The target is a bacterial cyclic-phosphate processing receiver domain-containing protein: MKIFGKKTKILIVGDHGSPLERLKGRFDIFWPPDIPAKTTAVYCAWADEAIEAIKEYRPDILLLNYAFLQDEKTGRDVARWIDQNYRTPIRVAAHSDRSEEDLRQLFAGTECVKDFICGDRIKEFVEDCTREEKADGD

The starting binder is a nanobody: EVQLQESGGGLVQAGGSLRLSCAASGSISKIYMAGWYRQAPGKQREVVAVITSVGYTDYVDSVKGRFTISRDNAKNTVYLQMNSLKPEDTAVYYCNVQWFGDGVLSEWGKGTLVTVSS

The site spans two helical patches on the target, one carrying Pro19, Leu20 and Leu23, the other the acidic Glu49, Glu52 and Glu56 alongside Ala53 and Tyr57. A strand contributes Val42, and a loop adds Trp46.

All structures and binding effects here are computed, not measured. Residues are numbered sequentially along each chain, with no antibody numbering scheme. Replacements are always in the binder, and each variant is built on and compared with the baseline, the best design so far.

Problem: In CDR1, Tyr32 rests on the target's Val42, Glu52 and Ala53 and hydrogen-bonds to the Glu49 backbone. In CDR2, Asp58 lies against target Pro19 and Leu20, and Tyr59 grazes Leu20. What does Tyr32Asn/Asp58Ala/Tyr59Met do?

Solution: It is predicted to diminish binding. No reliable pose emerges, but smaller side chains at 32 and 58 may leave nonpolar surface uncovered.

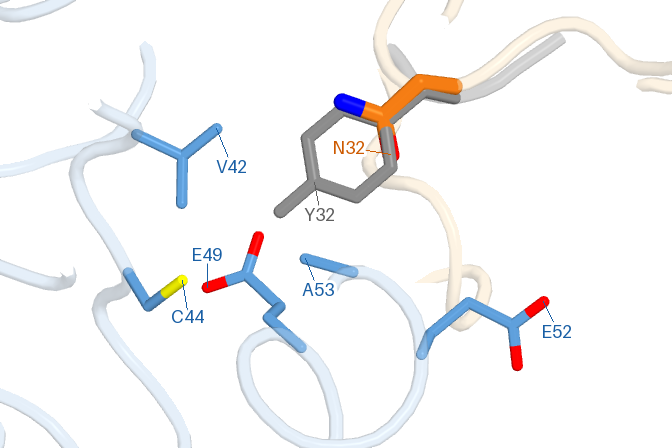
Tyr32Asn near Val42, Glu49, Glu52 and Ala53, with the old side chain gray, the new one orange and target residues blue. These views use one predicted model apiece and draw its polar contacts as dashes; the text counts only contacts that most of the models share.

Problem: In CDR3, Asp102 forms a salt bridge with target Lys38, while Gly103 brushes Thr40 and Tyr57. How does Asp58Leu/Asp102Tyr/Gly103Tyr fare?

Solution: This variant is expected to be a weaker binder, and its placement is uncertain. Tyrosine cannot keep the salt bridge, and a ring in place of glycine may strain the loop.

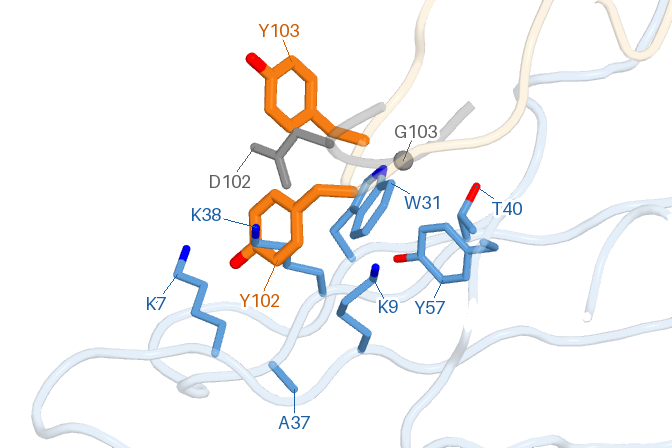
Asp102Tyr/Gly103Tyr laid onto the baseline pose, near target Lys38, Thr40 and Tyr57.

Problem: Also in CDR3, Gly101 skims target Tyr57, the Val104 backbone hydrogen-bonds to Thr40, and Ser106 meets Phe27. What follows from Gly101Lys/Val104Thr/Ser106Tyr?

Solution: Predicted binding is sharply reduced, with no dependable pose. Threonine retains the backbone groups, so crowding from the two larger residues is one possible cause.

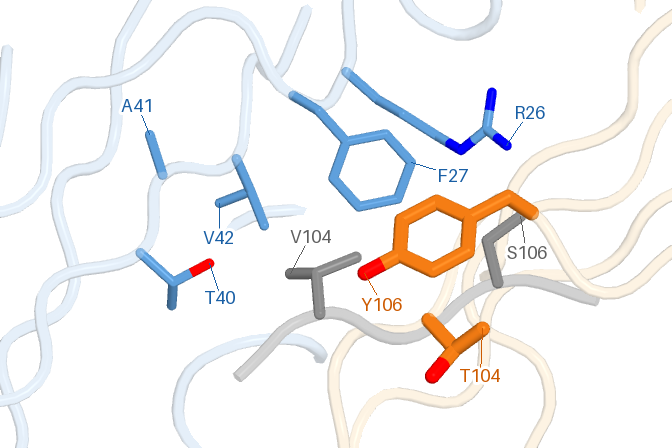
Val104Thr/Ser106Tyr overlaid on the baseline pose, near target Phe27, Thr40 and Val42.

Problem: CDR3's Phe100 covers the target's Val42, Ala53, Glu56 and Tyr57. Asn96 just reaches Leu23, and Gln98 grazes Leu23 and Phe27. What about Asn96Asp/Gln98His/Phe100Tyr?

Solution: The combination is expected to hurt binding. The pose is unresolved, though a new charge and a hydroxyl beside nonpolar surface could be costly to bury.

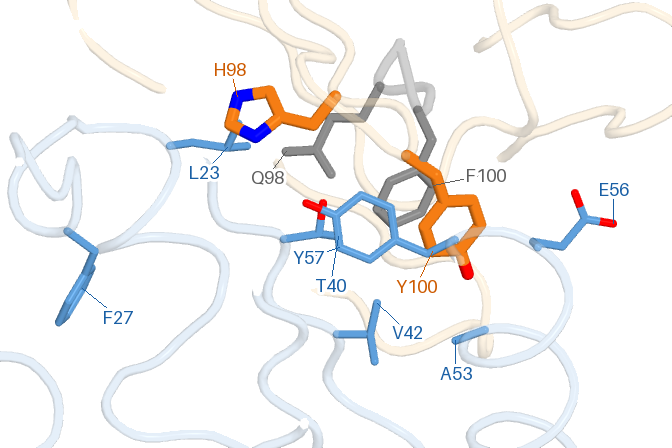
Phe100Tyr/Gln98His with target Leu23, Phe27, Val42, Ala53 and Tyr57.

Problem: Like Gln98, CDR1's Gly35 sits at the edge of target Leu23. How does Tyr32Phe/Gly35Ile/Gln98Val compare?

Solution: Predicted binding is essentially unchanged. Phe32 keeps target Glu52 and Ala53 but loses Val42 and the hydrogen bond. Ile35 settles against Leu23, while Val98 has no lasting partner. Elsewhere, some packing on target Pro19 and Leu20 disappears, so gains and losses may cancel.

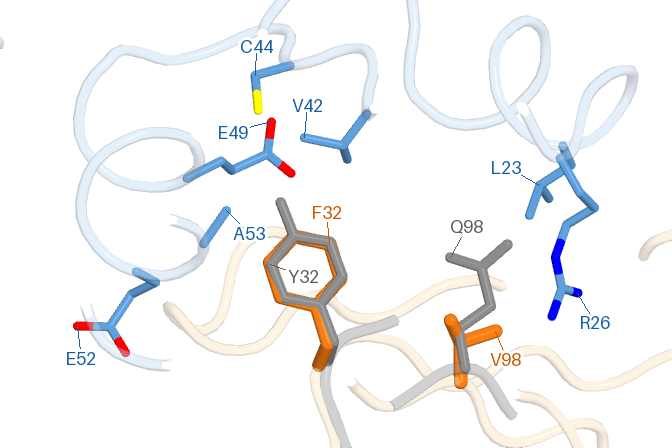
Tyr32Phe/Gln98Val with target Leu23, Val42, Glu52 and Ala53.

Problem: The binder's Tyr32 and Phe100 share target Val42 and Ala53, while Asp58 faces Pro19 and Leu20. What is the effect of Tyr32Phe/Asp58Glu/Phe100Leu?

Solution: It is predicted to boost binding and becomes the baseline. Phe32 contacts target Val42, Cys44 and Glu49, and Leu100 covers Val42 and Ala53. Glu58 lies against Leu20 and hydrogen-bonds to its backbone and to Ser18, probably thanks to its extra methylene. Binder Val104 also gains Val42, although Thr52 lets go of Glu49. No single replacement can take the credit.

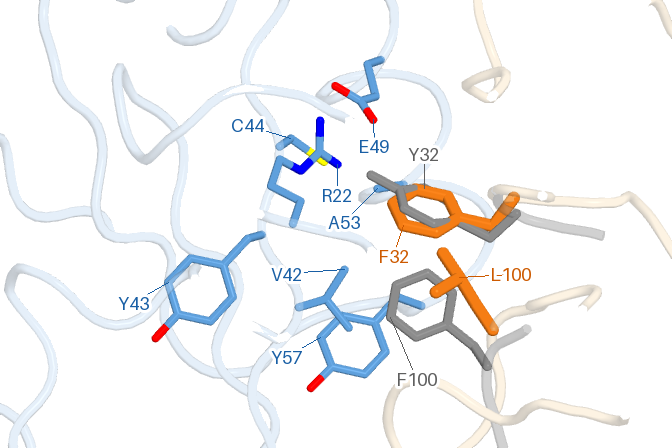
Tyr32Phe/Phe100Leu with target Val42, Cys44, Glu49 and Ala53.

Problem: CDR1's Met33 lies on target Arg22 and Leu23, CDR2's Ser53 grazes Glu49, and Glu58 holds Ser18 and Leu20. What does Met33Val/Ser53Arg/Glu58His do?

Solution: It is expected to reduce affinity greatly. No pose is trustworthy, but histidine is unlikely to reproduce both hydrogen bonds of the glutamate.

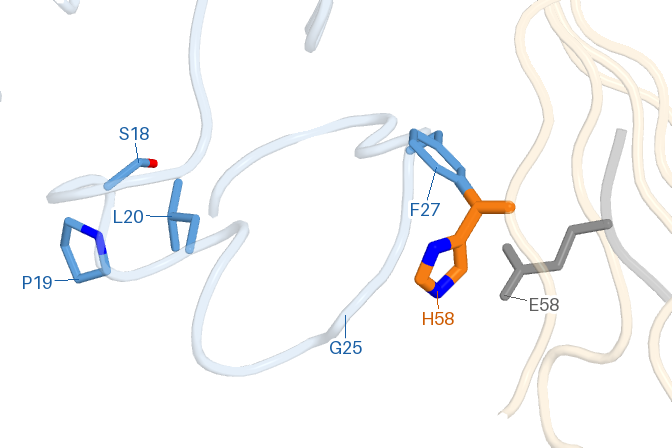
Glu58His beside target Ser18, Pro19 and Leu20.

Problem: CDR2's Val50 nestles against target Pro19, Leu20 and Leu23, whereas Ser53 and Asn96 make only glancing contact. How does Val50Met/Ser53Leu/Asn96Ala fare?

Solution: Predicted binding falls steeply. Met50 keeps the same three partners, Leu53 meets target Glu49 and Glu52 and bonds to Glu49 through its backbone, and Ala96 reaches Phe27. Binder Phe32 loses Cys44 and Val104 loses Val42, but with several contacts gained, the contacts hardly explain so large a drop.

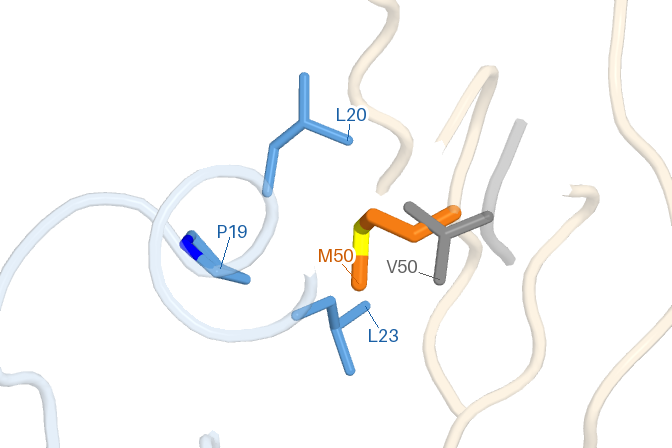
Val50Met against target Pro19, Leu20 and Leu23.

Problem: In CDR1, Ser29 hydrogen-bonds to target Glu56, Phe32 sits on Val42, Cys44 and Glu49, and Gly35 borders Leu23. What comes of Ser29Val/Phe32Pro/Gly35Tyr?

Solution: The variant is expected to be a far weaker binder and cannot be placed with confidence. Valine lacks the hydroxyl, and proline removes the aromatic ring and may distort the loop.

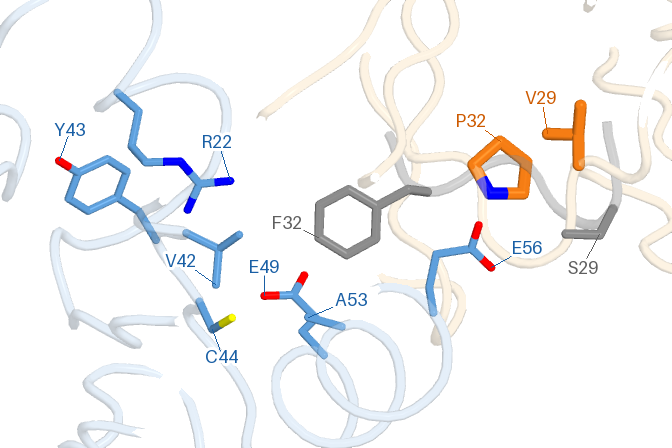
Phe32Pro/Ser29Val near target Val42, Cys44, Glu49 and Glu56.

Problem: Phe32, Gly35 and Val50 all face nonpolar parts of the target. What happens with Phe32Tyr/Gly35Lys/Val50Asp?

Solution: This is predicted to diminish binding severely, leaving no clear pose. Tyr32 was present in the starting design, so the two charges near target Leu23 are likelier culprits.

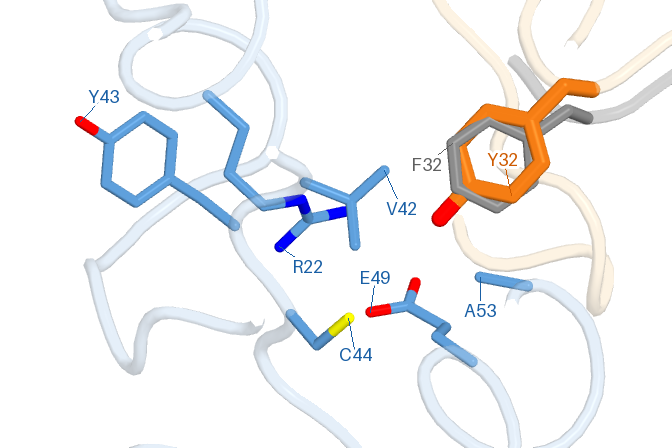
Phe32Tyr near target Val42, Cys44 and Glu49.

Problem: Phe32 covers the target's strand, Ser53 borders Glu49, and Gly103 skims Thr40, Val42 and Tyr57. What about Phe32Leu/Ser53Arg/Gly103Pro?

Solution: Predicted binding is much reduced, and the pose is uncertain. Arginine might seem suited to the nearby acids, but any benefit could be outweighed by losing the ring or stiffening CDR3.

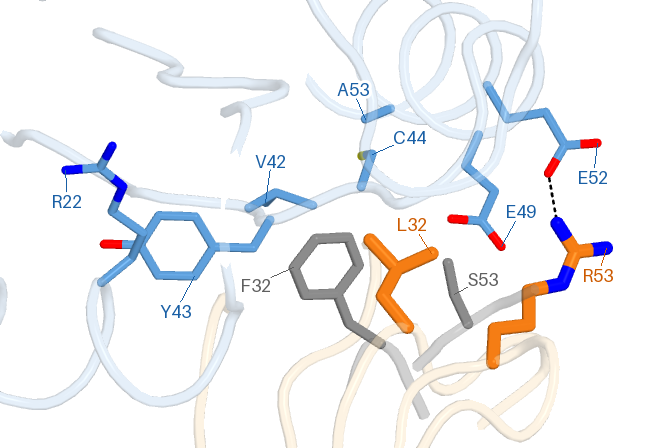
Phe32Leu/Ser53Arg with target Val42, Cys44, Glu49 and Glu52.

Problem: Ser29 and Glu58 both hydrogen-bond to the target, while Asn96 only brushes Leu23. How does Ser29Tyr/Glu58Thr/Asn96Trp compare?

Solution: It is expected to hurt binding badly, and no convincing pose is found. Threonine is probably too short to bridge target Ser18 and Leu20, and the two aromatics may not fit.

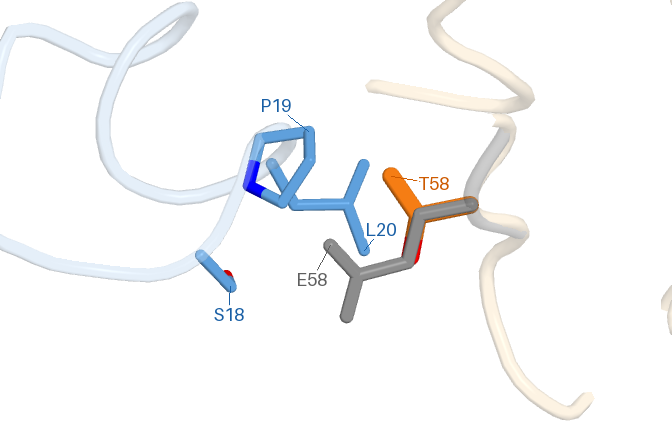
Glu58Thr laid onto the baseline pose, beside target Ser18, Pro19 and Leu20.

Problem: Met33 touches target Arg22 and Leu23, and Leu100 touches Val42 and Ala53. Asp102 now only grazes Lys9, Thr40 and Tyr57. What does Met33Trp/Leu100Ile/Asp102Tyr do?

Solution: A much weaker binder is expected. Trp33 adds target Pro19 and a hydrogen bond to Glu49, while Tyr102 just skims Thr40. Ile100 keeps Ala53 but trades Val42 for Glu56 and Tyr57. Losing Val42 may matter, though the contacts alone do not account for the decline.

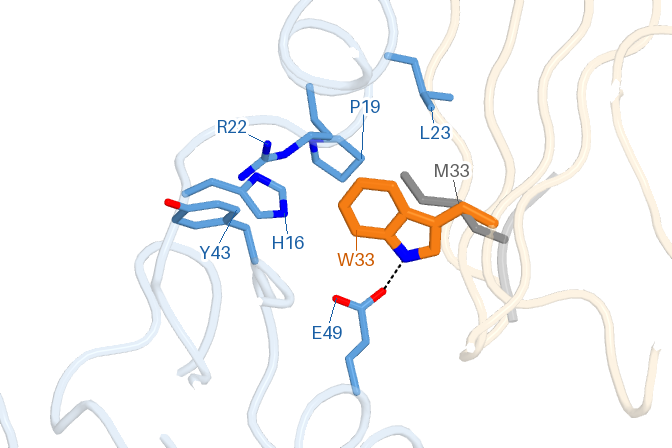
Met33Trp among target Pro19, Arg22, Leu23 and Glu49.

Problem: CDR2's Tyr56 lies against target Pro19, Trp46 and Gln70, hydrogen-bonding to Gln70. With Ser53 beside Glu49 and Leu100 on Val42 and Ala53, what follows from Ser53Gly/Tyr56Phe/Leu100Phe?

Solution: The set is expected to reduce affinity substantially, with no settled pose. Phe56 cannot bond to Gln70, glycine may loosen CDR2, and the restored Phe100 may fit poorly beside Phe32.

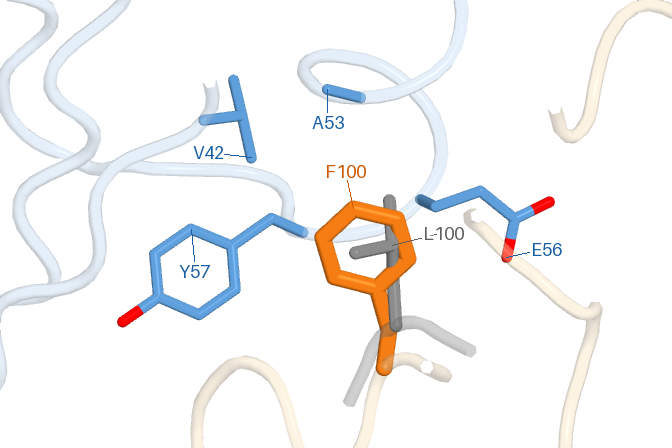
Leu100Phe near target Val42, Ala53, Glu56 and Tyr57.

Problem: Ser29 bonds to target Glu56, Glu58 bonds to Ser18 and Leu20, and Gly101 brushes Lys9 and Tyr57. How does Ser29Asn/Glu58Tyr/Gly101Val fare?

Solution: Predicted binding drops heavily, and the placement is unreliable. Losing the carboxylate at 58 is again a plausible cause, as is restricting CDR3 by replacing a glycine.

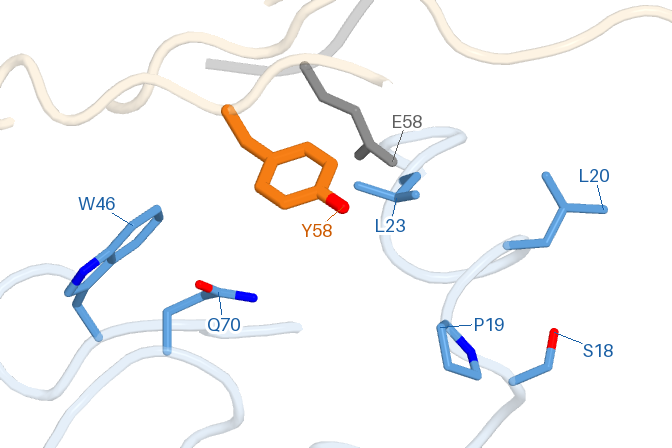
Glu58Tyr near target Ser18, Pro19 and Leu20.

Problem: Ser29 pairs with target Glu56, Val50 meets Pro19, Leu20 and Leu23, and Gln98 grazes Leu23. What is the effect of Ser29Lys/Val50Ile/Gln98Leu?

Solution: It is predicted to diminish binding. The binder shifts, Ile50 retains only Leu23, and neither Lys29 nor Leu98 finds a stable partner. Binder Leu100 and Val104 both leave target Val42, and Phe32 exchanges Cys44 for Ala53. Weaker cover of the strand may be the cost.

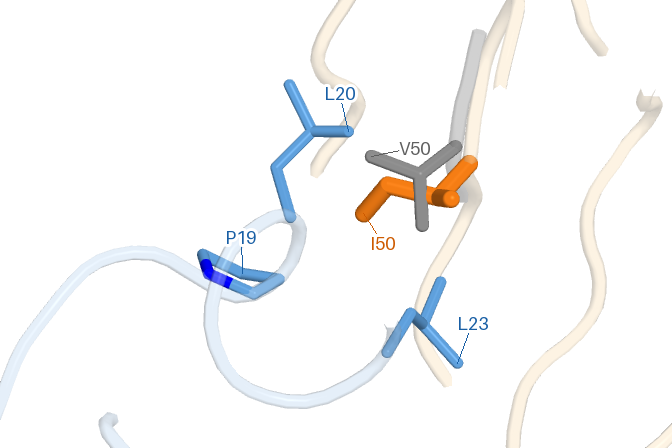
Val50Ile with target Pro19, Leu20 and Leu23.

Problem: In CDR2, Val50 sits on target Pro19, Leu20 and Leu23, Tyr56 spans Pro19, Trp46 and Gln70, and Tyr59 skims Leu20. What about Val50Ile/Tyr56Lys/Tyr59Ser?

Solution: These replacements are expected to hurt binding. Ile50 keeps all three partners this time, and Ser59 still skims Leu20. Lys56 holds only Trp46 and forms no salt bridge, so it seems to give up tyrosine's other contacts without compensation.

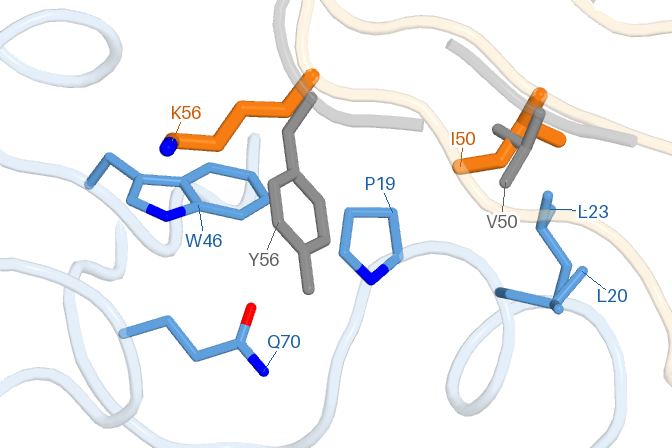
Val50Ile/Tyr56Lys with target Pro19, Leu20, Leu23, Trp46 and Gln70.

Problem: Met33 rests on target Arg22 and Leu23, Tyr56 on Pro19, Trp46 and Gln70, and Gln98 borders Leu23. What does Met33Leu/Tyr56Arg/Gln98Tyr do?

Solution: Predicted binding is greatly improved, and this variant becomes the baseline. Leu33 moves onto target Pro19, while Tyr98 still only brushes Leu23. Arg56 lies against Trp46 and forms a salt bridge with Glu49. Its long side chain and flat, charged tip may serve both partners in a way lysine did not, although its contribution is not isolated. Binder Val47 also gains Leu23, and Thr52 returns to Glu49.

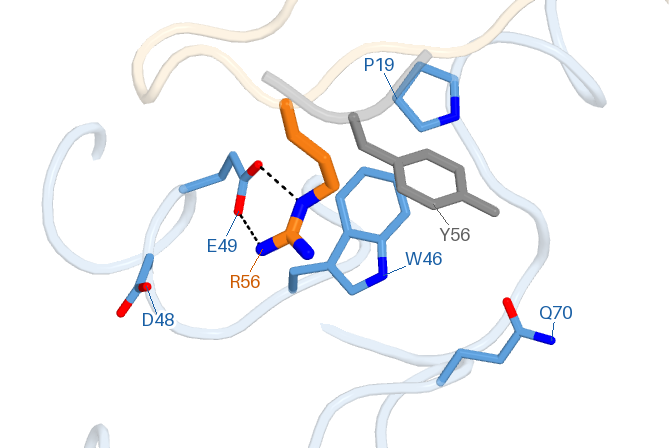
Tyr56Arg near target Trp46, Asp48 and Glu49.

The best design overall carries Tyr32Phe/Met33Leu/Tyr56Arg/Asp58Glu/Gln98Tyr/Phe100Leu. It is expected to be a much stronger binder than the start, with a moderately confident modelled interface.

Its sequence is: EVQLQESGGGLVQAGGSLRLSCAASGSISKIFLAGWYRQAPGKQREVVAVITSVGRTEYVDSVKGRFTISRDNAKNTVYLQMNSLKPEDTAVYYCNVYWLGDGVLSEWGKGTLVTVSS

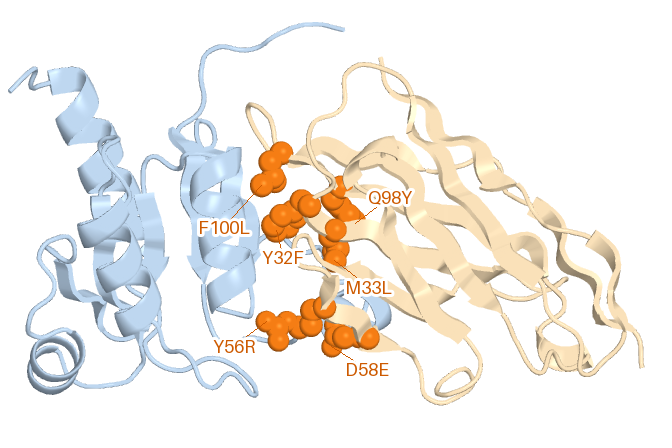
The final complex, with the target pale blue, the binder pale orange and side chains that differ from the start as orange spheres.

For this target, the predictions favor nonpolar cover on two patches. The binder's Phe32, Leu100 and Val104 gather on target Val42, with Leu100 extending to Ala53 and Tyr57. Binder Leu33 covers target Pro19, while Val50 and the framework's Val47 and Val60 meet Leu20, and Val47 also reaches Leu23.

Around these patches, they favor polar side chains with the right reach. Binder Glu58 bonds to target Ser18 and the Leu20 backbone, Arg56 joins Trp46 and Glu49, Thr52 bonds to Glu49, and Lys30 pairs with Glu52.

The predictions disfavor variants that lose the acid at binder position 58 or the ring at 32, enlarge or charge Val50, or replace Ser29, Ser53, Gly101 or Gly103. Because replacements always came in groups, these are patterns and not single-residue rules. Neither extra contacts nor positive charge near the target's acids is enough by itself to improve predicted binding.